Mutating a minibinder against a bacterial DUF7674 protein

The target was a bacterial DUF7674 domain-containing protein.

Target sequence: MIEASRMIPLLVEASPSFAGTWEEFQAEYADDPPIPYYIVLGSFARHLCDLLATGDHATLRRVFSVVERLHLEGDSFVQEAATVGLLEDLQNANMHGPGTSPDRFEPFLLPESARWWKKLHGFWREDRPLADD

Starting minibinder sequence: MEEEIREALEELLEVVEAYREGKITKKKVFDAIVELLHSSHARLRRFKKFKPFYQQVKNGWFIDDVDELVELTEELAKAILEELQ

Predicted complex (target, then binder):
């Protein structure tokens, strides 16, 4: 079972170029716990948009393998954060510059992530509950 | 359940109060509100006004007006807490 304290470290292992930003968050909140994981995931979502724009597909594949693990092996907090904190931010058009769009992440989604990606569209576009089948 | 919703809303109000008392910065109150709204939205979505407000927050509506975010968050939290009574 993957716990919250392991979530960001696993993403950094997949994309080491985020390590500096993660260290800045840890320093900023060292005396003010807990770390705001959803804020960190928003920063990571923007980082993924940069990787997409520069064409670093190998790193993206590694990252989305970790995201799939978060959906399958995470505790309830981690599973929800992978969907609501990360995938939801990637779907937000305001995260993207002129060279990217949310749909360009779709080829990298593995089966469980793809299932939740679709459920997020249902939640926002069709007022469907955001719940497991 | 309703107790988890109440705890989240009371935490939001504590964060708002800390900001108004000058105990945390504008950046810290913004981060804390956004974090609490994100982590709670699955439990709060059943309240009529929550989803439109959350959508404004995630789309950056309040990035340049943290005091408006604080006031609207407080109003929403108090309204939901009153409904739970």
């Amino acid at each position: 079972m993957i716990e919250a304290s392991r979530m960001i470290p696993l993403l950094v292992e997949a994309s080491p170029s985020f390590a500096g930003t993660w260290e800045e968050f840890q320093a900023e909140y060292a005396d003010d716990p807990p770390i705001p994981y959803y804020i960190v995931l928003g920063s990571f979502a923007r980082h993924l948009c940069d990787l997409l724009a520069t064409g670093d597909h190998a790193t993206l594949r590694r990252v989305f393998s970790v995201v799939e693990r978060l959906h399958l092996e995470g505790d309830s907090f981690v599973q929800e954060a992978a969907t609501v904190g990360l995938l939801e931010d990637l779907q937000n058009a305001n995260m993207h510059g002129p060279g990217t769009s949310p749909d360009r992440f779709e080829p990298f989604l593995l089966p469980e992530s793809a299932r939740w990606w679709k459920k997020l569209h249902g939640f926002w576009r069709e007022d469907r509950p955001l719940a497991d089948d | 359940m309703e107790e988890e919703i109440r705890e989240a809303l009371e935490e939001l109000l504590e964060v708002v109060e800390a900001y108004r008392e000058g105990k945390i910065t504008k950046k810290k109150v913004f981060d804390a509100i956004v974090e609490l709204l994100h982590s709670s939205h699955a439990r709060l979505r059943r309240f009529k006004k929550f989803k439109p407000f959350y959508q404004q927050v995630k789309n950056g509506w309040f990035i340049d007006d943290v005091d408006e975010l604080v006031e609207l968050t407080e109003e929403l939290a108090k309204a939901i807490l009153e409904e739970l009574q």

All the structures and effects on binding described here were predicted by computation, and none was measured.

The first candidate changed Asn59 to Thr in the binder's third helix, where the asparagine only grazed target Asn92 and Asn94. The modelled interface deteriorated, so the starting design remained the parent sequence. Thr59 made a hydrogen bond to target Asn94 through its backbone, a gain that left the result unexplained.

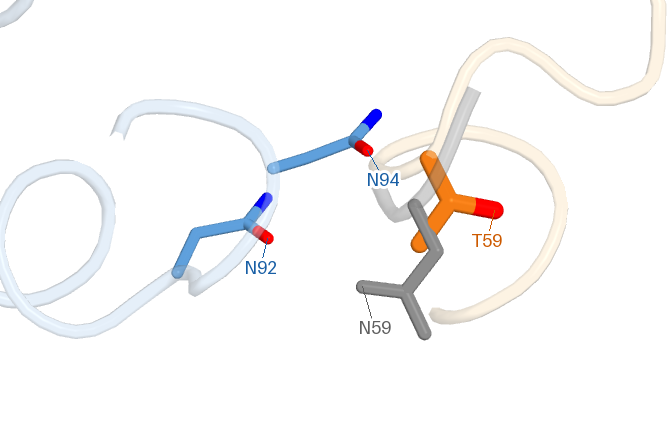
Asn59 to Thr near target Asn92 and Asn94, with the old side chain in gray, the new one in orange and target residues in blue. Throughout, dashed lines are the polar contacts of just the one model drawn; a bond that most other predictions lack is treated as absent in the text.

The next candidate combined Ser39 to Val with Arg45 to Tyr, both in the second helix. The serine had rested against target Tyr38 and the arginine against target Phe123. Together the mutations made the modelled interface deteriorate. Each new residue kept its predecessor's partner, so the contacts showed neither the cause nor which mutation was responsible.

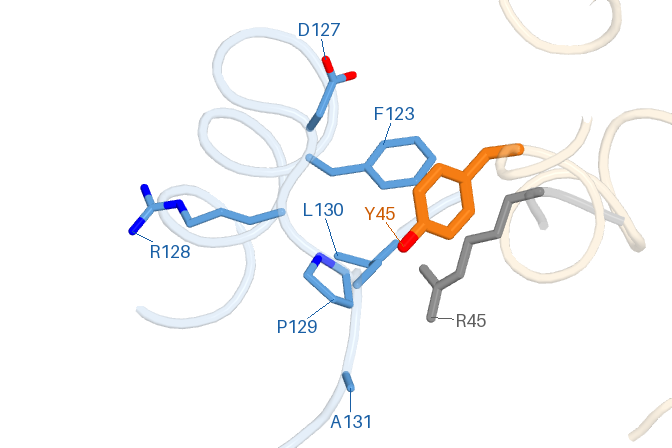
Arg45 to Tyr, with target Phe123, Asp127, Pro129 and Leu130.

Glu35 to Leu replaced a second-helix residue that lay against target Pro36, Tyr37 and Tyr38 and hydrogen-bonded to the backbone of Tyr37, Tyr38 and Ile39. The modelled interface deteriorated. Leu35 found no lasting partner, and binder Ser39 lost touch with target Tyr38. A nonpolar side chain was probably a poor neighbour for backbone groups that need hydrogen bonds from either protein or water.

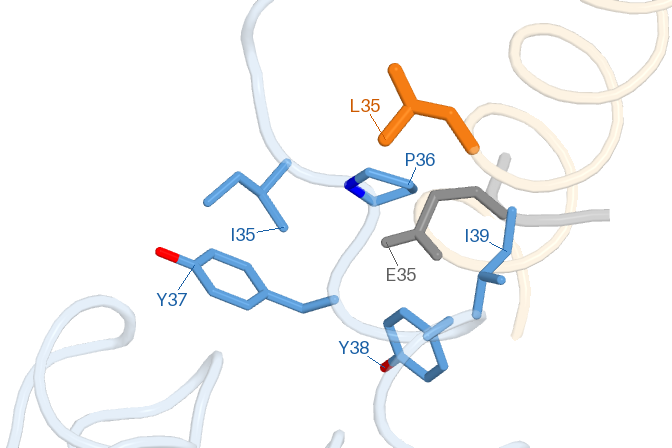
Glu35 to Leu beside the target segment from Ile35 to Ile39.

Further along the second helix, His41 to Tyr altered a residue that sat against target Val84 and Phe123. Here the modelled interface deteriorated as well. The tyrosine kept both partners and reached target Leu130, but binder Glu35 lost its bond to the backbone of target Ile39, and binder Ser39 left target Tyr38. The larger ring may have unsettled the rest of the helix.

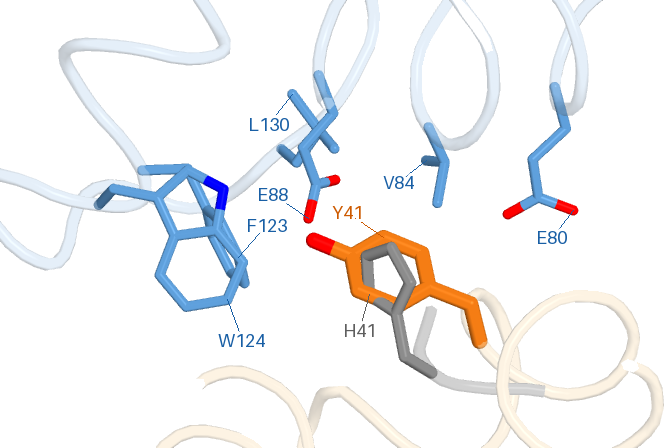
His41 to Tyr among target Val84, Glu88, Phe123 and Leu130.

His41 to Arg put a long, charged side chain in the same place between target Val84 and Phe123. The result was a poorer modelled interface. Arg41 formed a salt bridge with target Glu88 and a hydrogen bond to the backbone of Val84, but no longer touched Phe123. The binder also shifted, and its Glu35 lost the bond to target Tyr37. The new charge pair apparently did not make up for the altered fit.

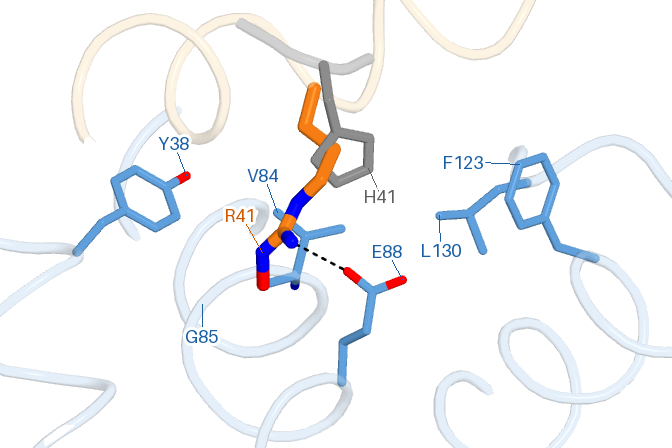
His41 to Arg, with target Val84, Gly85, Glu88 and Phe123.

Another candidate paired Glu35 to Ile with Gln55 to Met. The glutamate had bonded to the target backbone from Tyr37 to Ile39, while the glutamine, in the third helix, had leaned on target Trp124. With this pair, the modelled interface deteriorated. Met55 stayed on the tryptophan, whereas Ile35 touched only target Pro36. As with leucine, a nonpolar residue at position 35 was a plausible cause, though the methionine could have contributed.

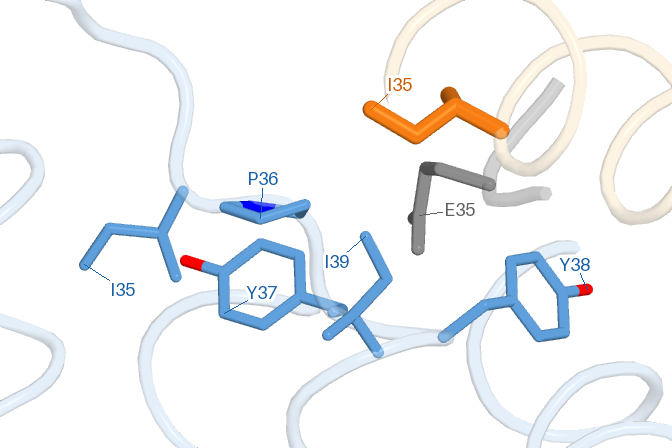
Glu35 to Ile near target Pro36, Tyr37, Tyr38 and Ile39.

His38 to Leu exchanged a second-helix ring that lay against target Tyr38 for an aliphatic side chain. The modelled interface was essentially unchanged, and the mutation was not kept. Leu38 touched the same tyrosine, suggesting that this contact did not depend on the polar atoms of histidine.

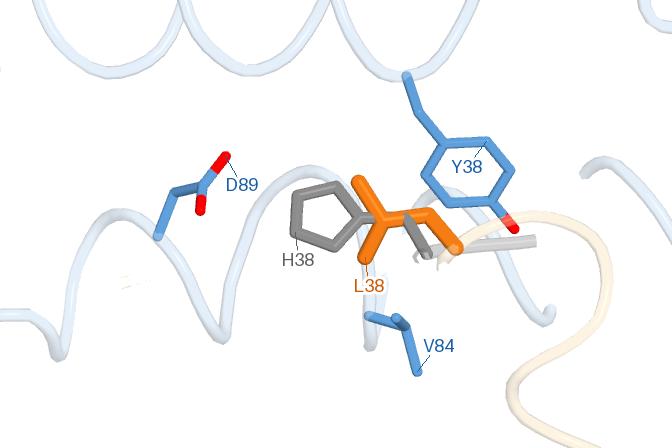
His38 to Leu, with target Tyr38, Val84 and Asp89.

Glu35 to Ser shortened the side chain that had reached the backbone of target Tyr37, Tyr38 and Ile39. The modelled interface held about level, and the parent sequence stayed as it was. Ser35 only brushed target Pro36, Tyr38 and Ile39, so the glutamate's hydrogen bonds appeared dispensable. Unlike leucine, a small polar residue may have left that backbone accessible to water.

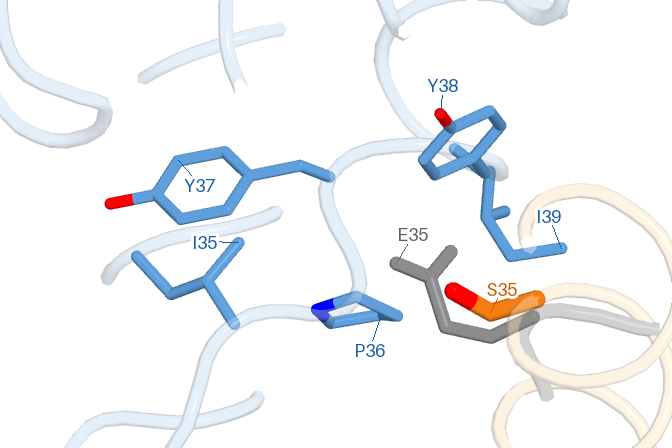
Glu35 to Ser alongside target residues Ile35 to Ile39.

Arg45 to Phe changed the residue late in the second helix that rested on target Phe123. The modelled interface improved greatly, and this candidate became the parent sequence. Phe45 contacted both Phe123 and Trp124 of the target. Binder His41 gained contact with target Glu88, while binder Tyr54 lost its hydrogen bond to that glutamate. A nonpolar ring probably suited the two aromatic residues better than a flexible, charged arginine. The earlier candidate with Tyr45 might have suffered from the extra hydroxyl, the accompanying Val39, or both.

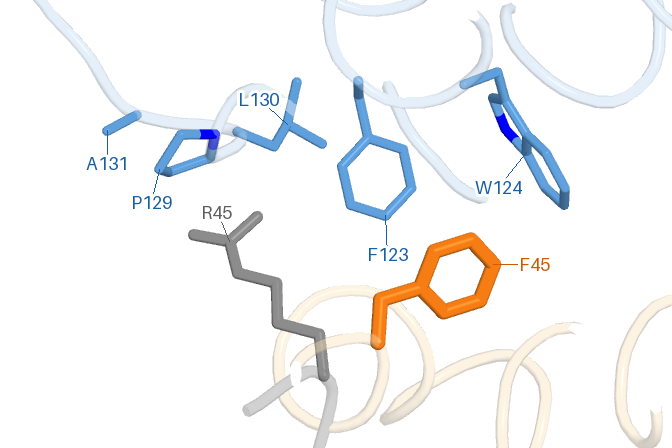
Arg45 to Phe, with target Phe123, Trp124, Pro129 and Leu130.

Glu35 to Asn and Gln55 to Lys were then made together, at the positions facing the backbone of target Tyr37 to Ile39 and the ring of target Trp124, respectively. The modelled interface improved, and both mutations joined Phe45 in the parent sequence. Asn35 touched target Pro36 and bonded to the backbone of Tyr37 and Tyr38. Lys55 remained against the tryptophan, and binder Lys58 picked up contact with target Asn92. Removing a negative charge and adding a positive one may have suited this acidic target, but neither mutation could be credited alone.

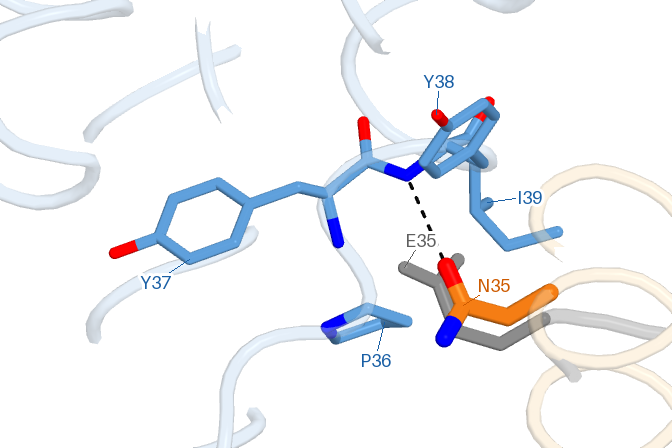
Glu35 to Asn beside target Pro36, Tyr37, Tyr38 and Ile39.

Asp31 to Arg reversed a charge in the second helix. The aspartate had hydrogen-bonded to target Tyr29 and touched Ile39, while lying near the like charge of target Glu28. The modelled interface deteriorated sharply. Arg31 turned to target Asp32, making a salt bridge and a backbone hydrogen bond, but gave up the old contacts. Binder Lys28 and Asn35 also each lost a bond to the target backbone. This network seemed to matter more than relieving the repulsion.

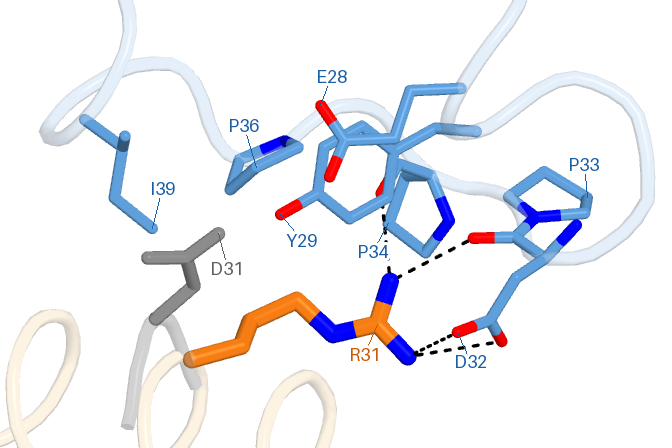
Asp31 to Arg, with target Glu28, Tyr29, Asp32 and Ile39.

The following candidate again replaced Asp31, the partner of target Tyr29 and Ile39, with Arg, and added Gln85 to Ser at the binder's C terminus, which had no stable contact with the target. Again the modelled interface deteriorated greatly. Arg31 paired with target Asp32 and bonded to the backbone of Asp32 and Pro34, while binder Lys28 lost contacts as before. Ser85 engaged nothing, so the arginine was the likely cause.

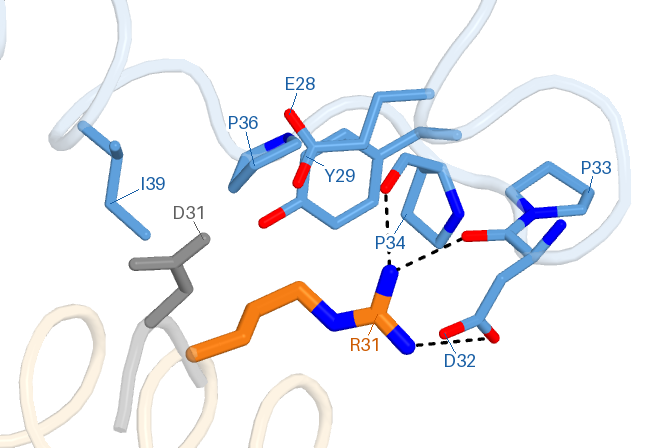
Asp31 to Arg near target Tyr29, Asp32, Pro34 and Ile39.

In the third helix, Lys51 to Glu reversed the charge of a residue that formed a salt bridge with target Asp127. The modelled interface deteriorated. Glu51 had no persistent partner, presumably because an attraction had been replaced by two negative charges that kept apart.

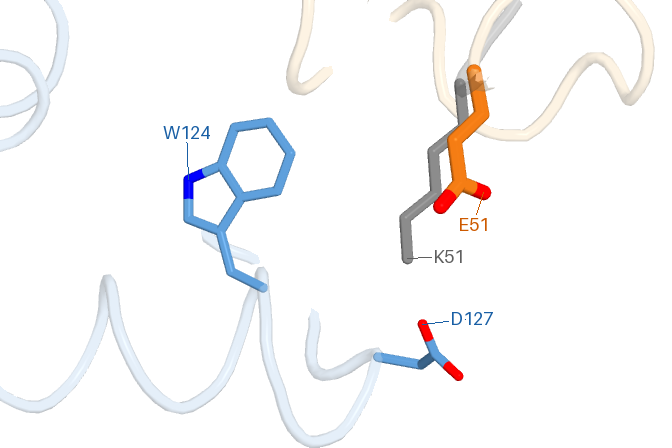
Lys51 to Glu, with target Trp124 and Asp127.

His38 to Ile came with Lys48 to Leu. The histidine had touched target Tyr38, and the lysine sat in a binder loop without regular target contact. The combination led to a deterioration of the modelled interface. Ile38 met target Tyr38 and Val84, and Leu48 stayed unengaged. Binder Lys58 traded its salt bridge with target Glu88 for one with Asp89 and left Asn92 and Trp124. That rearrangement may have been costly, though it could not be assigned to either mutation.

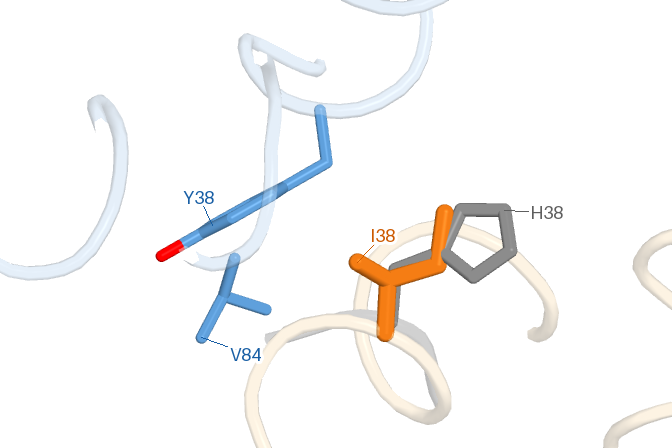
His38 to Ile beside target Tyr38 and Val84.

Ser39 to Asn and Arg43 to Pro both fell in the second helix, where the serine lay on target Tyr38 and the arginine formed a salt bridge with target Glu80. A large deterioration of the modelled interface followed. Asn39 kept the tyrosine contact and added a hydrogen bond to it, but Pro43 had no partner. Proline was the more likely culprit, since it removed the salt bridge and lacks the backbone hydrogen a helix needs, but it was not tested alone.

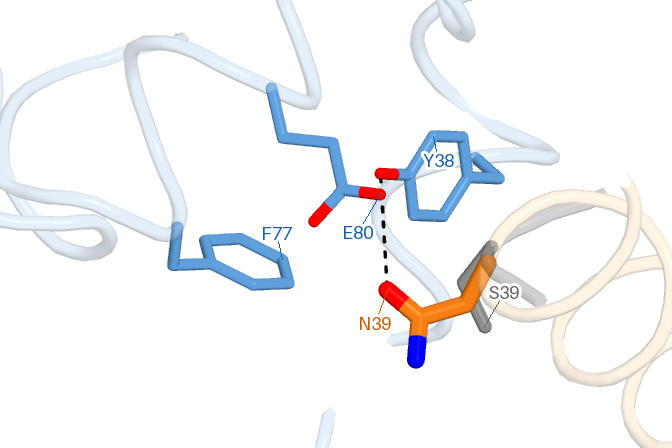
Ser39 to Asn, with target Tyr38, Phe77 and Glu80.

Ala8 to Phe enlarged a first-helix residue that had no sustained contact with the target. The modelled interface deteriorated. Phe8 did not reach the target either, and the contacts offered no explanation.

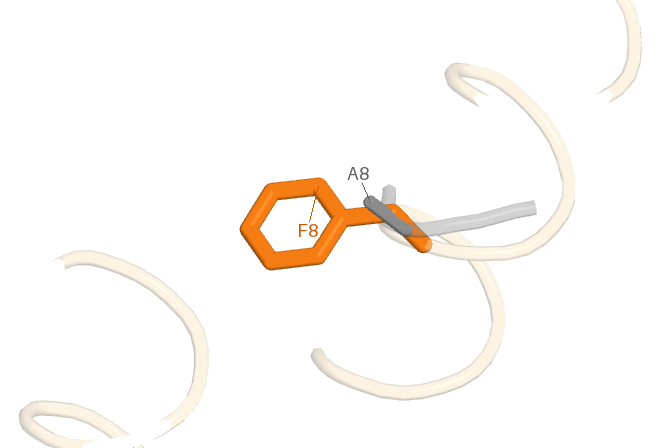
Ala8 to Phe, with no target residue near enough to be drawn.

Lys28 to Glu was combined with Asn35 to Phe. The lysine, early in the second helix, had touched target Glu28 and Tyr29, bonded to that glutamate's backbone and formed a salt bridge with target Asp32. The asparagine had bonded to the backbone of target Tyr37 and Tyr38. The modelled interface deteriorated severely. The binder sat differently on the target, with its new glutamate unpaired and Phe35 against target Pro36 and Ile39. Both charge repulsion and a bulky nonpolar group beside polar backbone could have contributed.

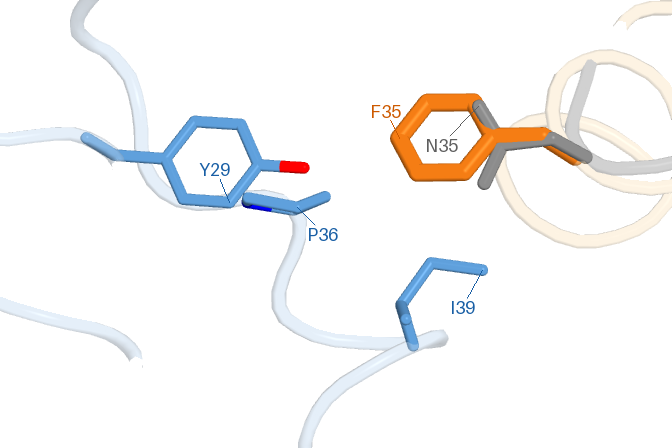
Asn35 to Phe near target Tyr29, Pro36 and Ile39, with the old binder superimposed on the new pose.

His41 to Phe was paired with Arg46 to Asp. In this parent sequence, the histidine touched target Val84, Glu88 and Phe123 and hydrogen-bonded to Glu88, while the loop arginine had no regular partner. The modelled interface deteriorated by a wide margin. Phe41 contacted target Val84, Phe123 and Trp124 but not Glu88, binder Ala42 came off Phe123, and Asp46 stayed free. The lost hydrogen bond, the larger ring or the added negative charge might each have played a part.

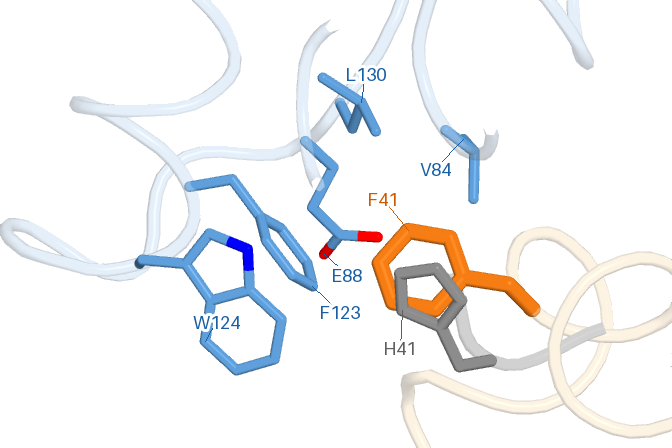
His41 to Phe among target Val84, Glu88, Phe123 and Trp124.

Arg43 to Asp and Tyr54 to Trp changed the salt-bridge partner of target Glu80 and a third-helix neighbour of target Trp124. The modelled interface deteriorated greatly. Trp54 kept the tryptophan contact, but Asp43 found no partner and binder Ala42 lost target Phe123. Reversing the charge opposite Glu80 was a plausible cause, although the bulkier ring could not be excluded.

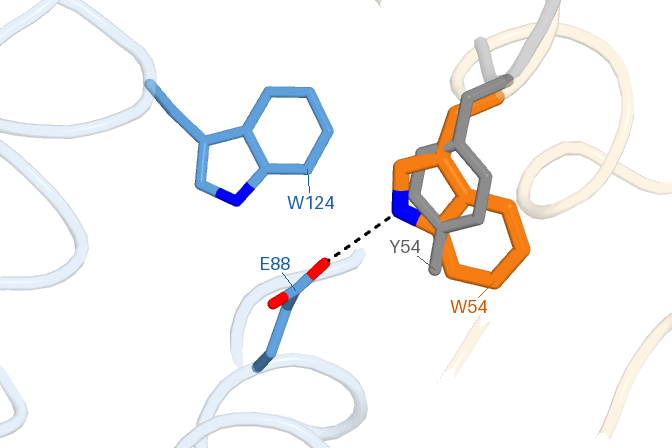
Tyr54 to Trp, with target Glu88 and Trp124.

The best design overall carried Glu35 to Asn, Arg45 to Phe and Gln55 to Lys. Its modelled interface was greatly improved over the start and was predicted with confidence.

Final minibinder sequence: MEEEIREALEELLEVVEAYREGKITKKKVFDAIVNLLHSSHARLFRFKKFKPFYKQVKNGWFIDDVDELVELTEELAKAILEELQ

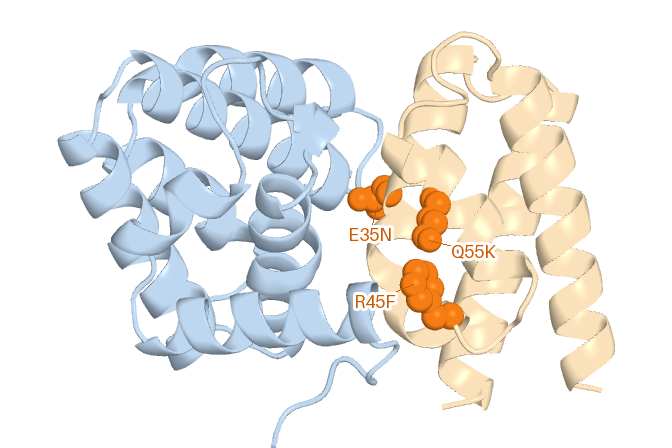
The whole final complex, with the target in pale blue, the binder in pale orange and the side chains that differ from the start as orange spheres.

The predictions favored a binder that met this target with its second and third helices. The clearest preference was for phenylalanine at binder position 45, against target Phe123 and Trp124, with binder Ala42, Tyr54 and Lys55 covering the same aromatic patch. Position 35 did best with a polar residue facing the backbone around target Tyr37 and Tyr38. Aspartate was preferred to arginine at position 31, beside target Tyr29 and Ile39, and histidine fared best at position 41, among target Val84, Glu88 and Phe123. Position 38 accepted histidine or leucine against target Tyr38.

Around these contacts, the favored design matched positive side chains to the target's acids: binder Lys27 to Glu28, Lys28 to Asp32, Arg43 to Glu80, Lys51 to Asp127 and Lys58 to Glu88. The predictions argued against reversing such charges, placing nonpolar residues at position 35, enlarging His41 or putting proline in the second helix, although some of that evidence came from paired mutations. They also gave little reward for a new salt bridge or hydrogen bond that came at the expense of the surrounding contacts.